# Mutating a minibinder against a Burkholderia transporter

The target is a transporter from an unclassified Burkholderia, or possibly one domain of it.

Target sequence: MLSCAWIATPRYASAEEGTRAKLASQASAVGGQIRDATLACRVRAALVAERGLASGDIDVQVRDRVVELTGNVPDERQRASAIRVAHDVSGVSGVRDKLQIRRK

Starting binder sequence: DSDFKANALLLIIELLEVLELFLESARSEKDLEEARKKFKRLMRKLRKIMGGKKYKKLEKSADEFFDAVMNGDSSSKIAKIASKLIKLFQELQ

All structures and outcomes here come from computer prediction, and none is measured in an assay.

## The ends of helix 1

The first design changes binder R to L at position 27, and predicted affinity rises. Both side chains only graze target R20 from this loop. Elsewhere, binder A82 gains contact with target I34, while the backbone of binder A79 loses a hydrogen bond to target Q33. Removing a positive charge near R20 may help, though the contacts do not settle the cause. This design becomes the reference, the best so far and the base for further mutations.

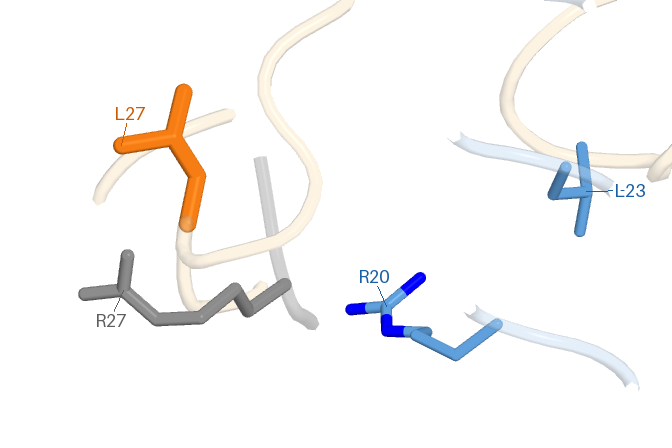
R to L at position 27 beside target R20 and L23, with the old side chain gray, the new one orange and target residues blue. These views use one predicted model apiece and draw its polar contacts as dashes; only those that persist from model to model count as bonds in the text.

Mutating D to E at position 3, in helix 1, leaves predicted affinity about level. Neither acidic side chain holds a steady contact with the target. Binder I12 loses its packing on target C41 at no evident cost, and the reference stands.

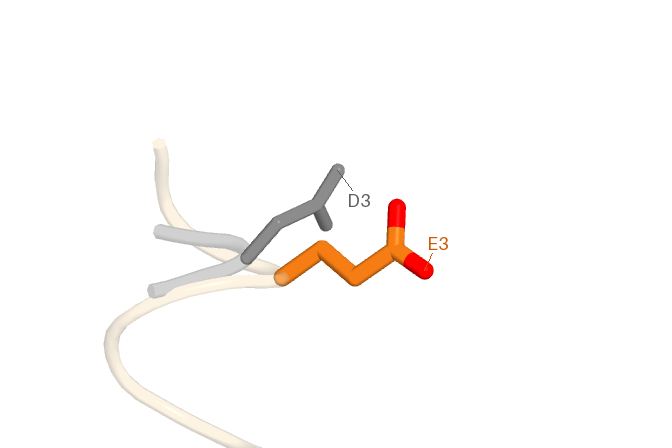
D to E at position 3, with the old binder overlaid on the new pose and no target residue close enough to draw.

Next door, S to N at position 2 is computed to be neutral. Serine brushes target V48 and asparagine packs against it, but a polar amide probably gains little from a nonpolar partner. The reference keeps S2.

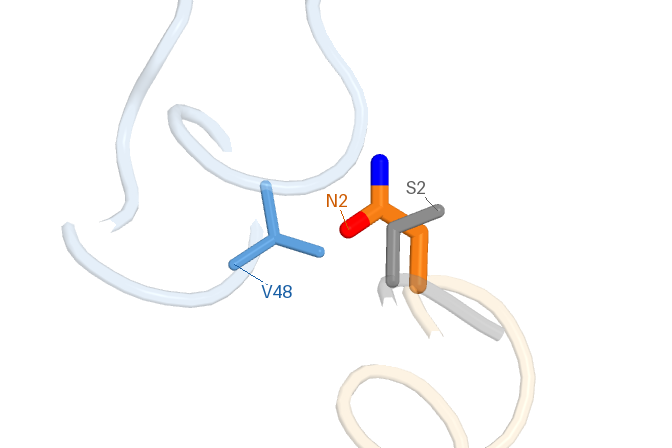
S to N at position 2, with target V48.

## Along helix 1 and the adjoining loop

Replacing I with Y at position 13 brings a large predicted loss. The isoleucine, in helix 1, packs on target C41 and R42, whereas tyrosine lies against T38 and R42. Binder Q93 picks up C41, but the salt bridge from binder E17 to R42 disappears. The bulky ring may disturb that charge pair, and I13 is retained.

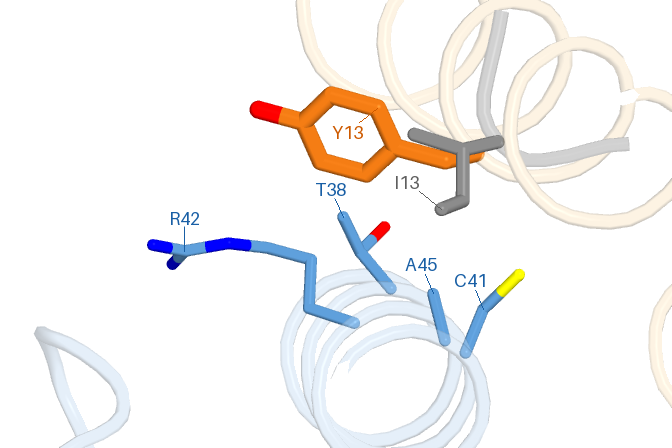
I to Y at position 13, with target T38, C41, R42 and A45.

With S to T at position 25, predicted affinity hardly moves. The loop serine touches target R20 and A24 and makes a backbone hydrogen bond to R20. Threonine keeps only A24, and binder L23 loses target A27. These contacts appear dispensable, and the reference is unchanged.

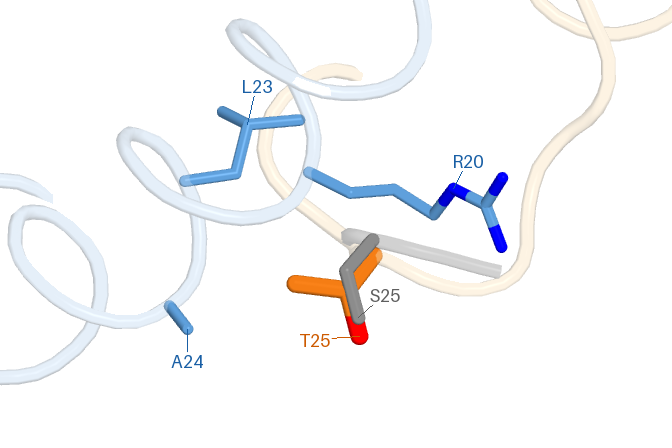
S to T at position 25 near target R20, L23 and A24, with the old binder overlaid on the new pose.

## Helix 4 and the patch around target R44

The mutation S to K at position 83 gives neither a predicted gain nor a loss. From helix 4, serine hydrogen-bonds to target Q33, which lysine scarcely reaches. That bond seems to contribute little, perhaps because water can replace it. The reference retains serine.

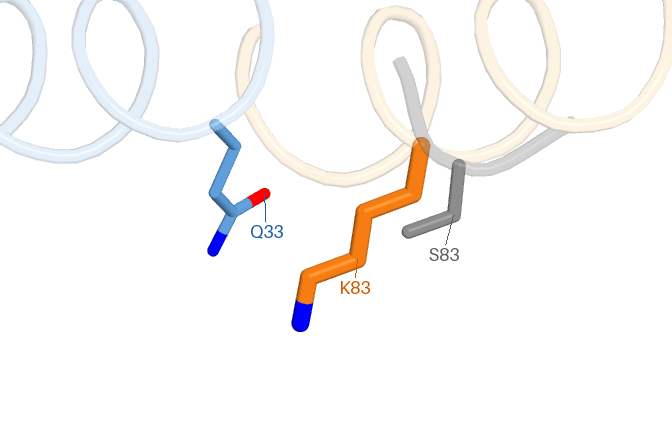
S to K at position 83, with target Q33.

Changing L to F at position 9, in helix 1, is also computed to be neutral. The ring preserves leucine's packing on target C41, R44 and A45 and adds V48. Binder E20 also gains a salt bridge to target R35, and binder Q93 contacts C41. The site apparently accepts either hydrophobic residue, but the extra contacts bring no clear benefit, so L9 stays.

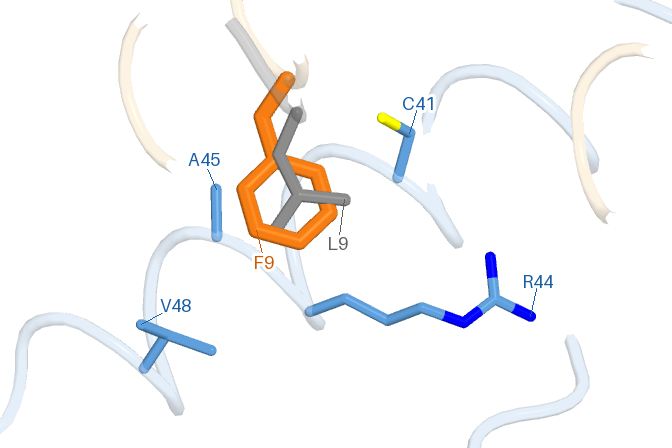
L to F at position 9, with target C41, R44, A45 and V48.

For A to P at position 82, predicted affinity falls sharply. Both residues pack on target I34, but the pose shifts. Binder L9, I12 and L19 lose target A45, C41 and I34, respectively, while binder F89 gains C41. Proline cannot donate a backbone hydrogen bond and probably distorts helix 4. The mutation is dropped.

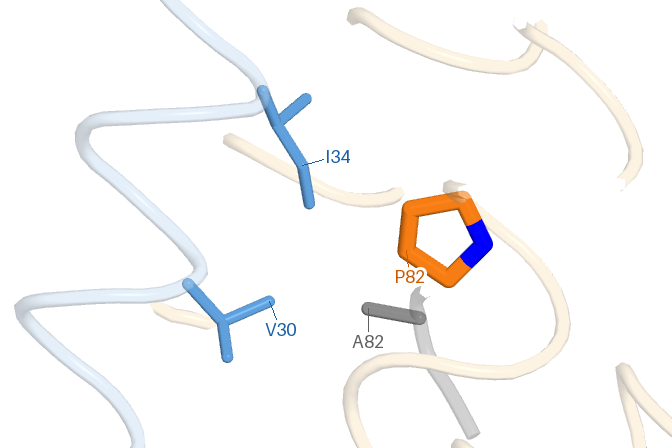
A to P at position 82 near target V30 and I34, with the old binder overlaid on the new pose.

Shortening Q to N at position 93 is computed to be unfavorable. The terminal glutamine packs on target R44 and hydrogen-bonds to it. Asparagine, one methylene shorter, makes only a glancing contact, suggesting that reach matters. Binder I12 also loses target C41, though binder E20 gains a hydrogen bond to the backbone of target R35. Q93 remains.

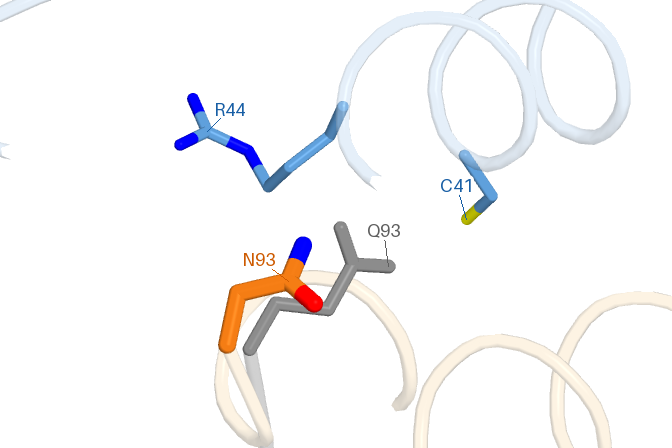
Q to N at position 93, with target C41 and R44.

Back in helix 4, A to S at position 82 leaves predicted affinity essentially unchanged. Serine keeps alanine's packing on target I34 and adds a hydrogen bond to target Q33. Unlike proline, it retains the backbone NH, which may explain why it is tolerated. The reference keeps alanine.

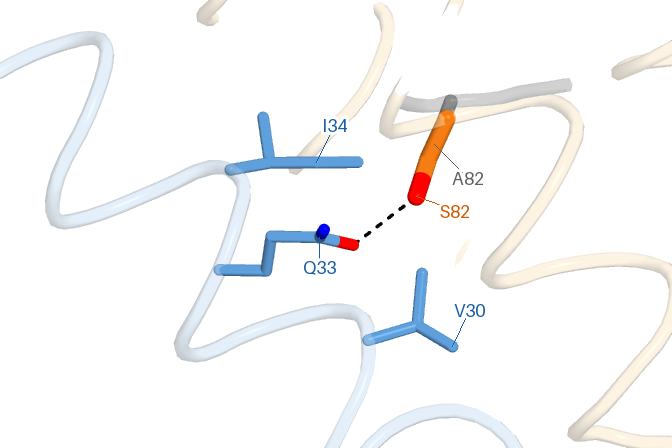
A to S at position 82, with target V30, Q33 and I34.

## The nonpolar surfaces at target I34 and V48

Exchanging F for L at position 65 is computed to be strongly unfavorable. Phenylalanine reaches from helix 3 to target I34, while leucine makes no lasting target contact. The pose shifts, and binder L23, I78 and A82 lose target A27, V30 and I34, respectively. The ring probably supports this whole hydrophobic cluster, and it is kept.

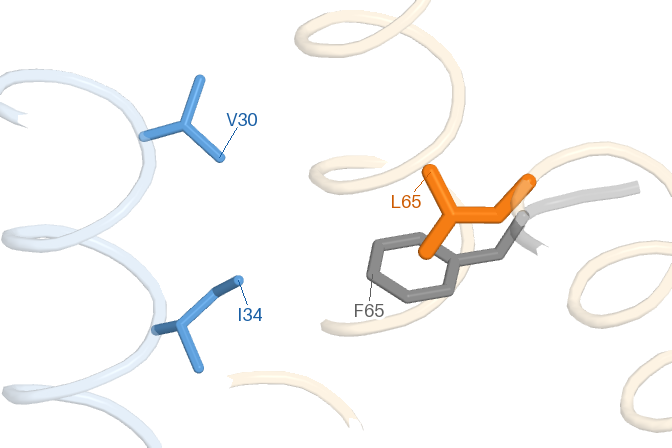
F to L at position 65, with target V30 and I34.

The mutation A to I at position 6 yields a predicted gain. Alanine has no stable contact with the target, but isoleucine extends from helix 1 to pack on target V48 and A49. It likely buries nonpolar surface that alanine leaves uncovered. This design, which also carries L27, becomes the reference.

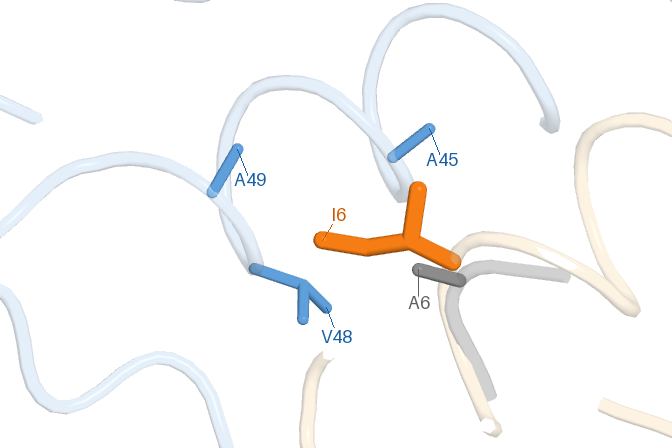
A to I at position 6, with target A45, V48 and A49.

When L becomes A at position 19, predicted affinity falls. This helix 1 leucine packs on target I34, which alanine only skims. Binder A82 also loses I34, and binder E20 loses its hydrogen bond to target T38. The smaller side chain probably leaves a gap that loosens nearby contacts, so L19 stays.

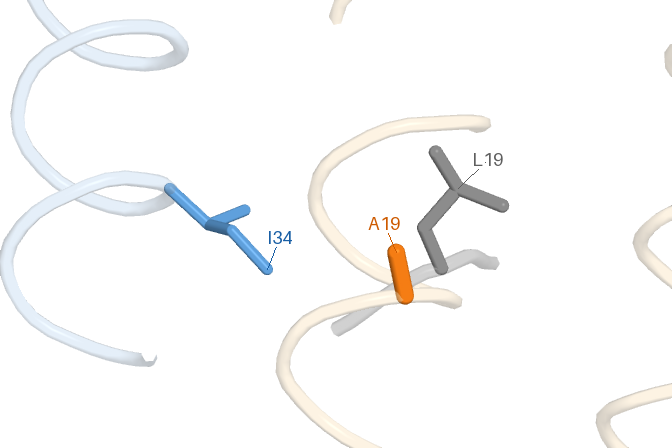
L to A at position 19, with target I34.

One helical turn along, L to V at position 23 makes little difference to predicted affinity. Leucine packs on target V30, whereas valine lightly touches target L23, A27, V30 and G31. Binder L9 gains contact with target C41. A smaller hydrophobic residue seems adequate here, and the reference stands.

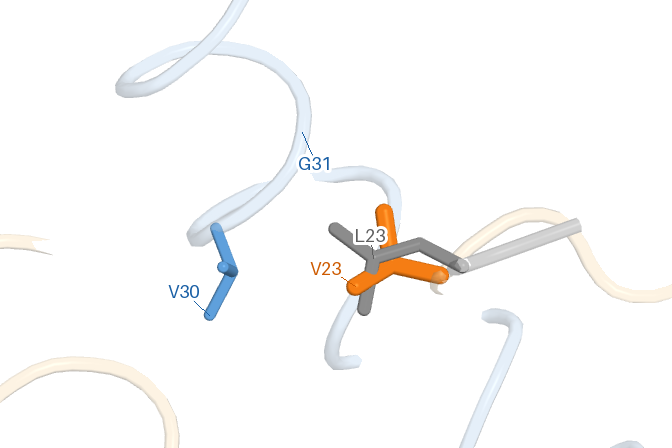
L to V at position 23 near target V30 and G31, with the old binder overlaid on the new pose.

## Helices 2 and 4

Swapping K for R at position 38, in helix 2, is computed to be neutral. The charge is conserved and neither residue steadily engages the target, which fits the outcome. The mutation is not carried forward.

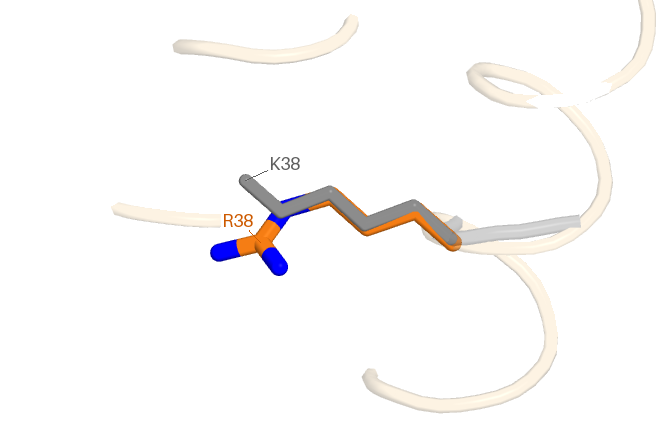
K to R at position 38, with the old binder overlaid on the new pose and no target residue within drawing range.

A predicted loss follows from I to K at position 86. Isoleucine, in helix 4, packs on target Q33, I34 and A37. Lysine keeps only A37 and hydrogen-bonds to the backbone of target V62. Binder F65 loses target I34, and binder Q93 loses its hydrogen bond to target R44. Binder S83 now bonds to Q33 through its backbone, and binder L9 and Q93 gain target C41. These new contacts apparently cannot make up for the lost hydrophobic packing, so I86 is retained.

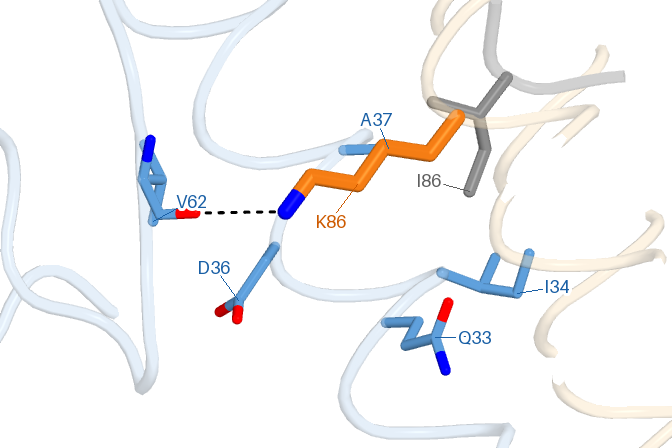
I to K at position 86, with target Q33, I34, D36, A37 and V62.

## What this target wants

The best design combines R to L at position 27 with A to I at position 6. It shows a large predicted gain over the start, and its interface is modelled with confidence.

Final binder sequence: DSDFKINALLLIIELLEVLELFLESALSEKDLEEARKKFKRLMRKLRKIMGGKKYKKLEKSADEFFDAVMNGDSSSKIAKIASKLIKLFQELQ

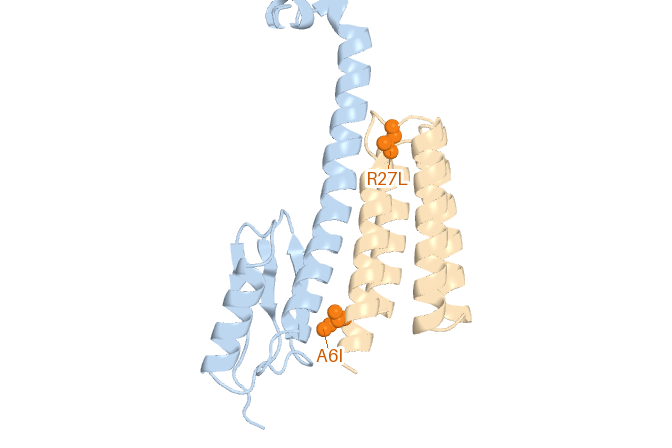
The final complex, with the target pale blue, the binder pale orange and the side chains that differ from the start as orange spheres.

The predictions favor hydrophobic coverage of the target's helical surface from V30 to A49. Around target I34, they favor the binder's aromatic F65, the full-sized aliphatic L19 and I86, and a small alanine or serine at position 82. Farther along, binder I13 suits target C41 and R42, leucine or phenylalanine at position 9 covers R44 and A45, and I6 reaches V48 and A49. In the binder's loop, leucine is preferred to arginine at position 27.

The favored designs also keep polar links from binder E17 to target R42, binder E20 to target T38 and binder Q93 to target R44, although only Q93 is tested directly. Binder positions 2, 3, 23, 25, 38 and 83 tolerate the substitutions tried without a predicted gain.

The predictions argue against shrinking binder residues 19, 65 or 93, and against tyrosine at 13, proline at 82 or lysine at 86.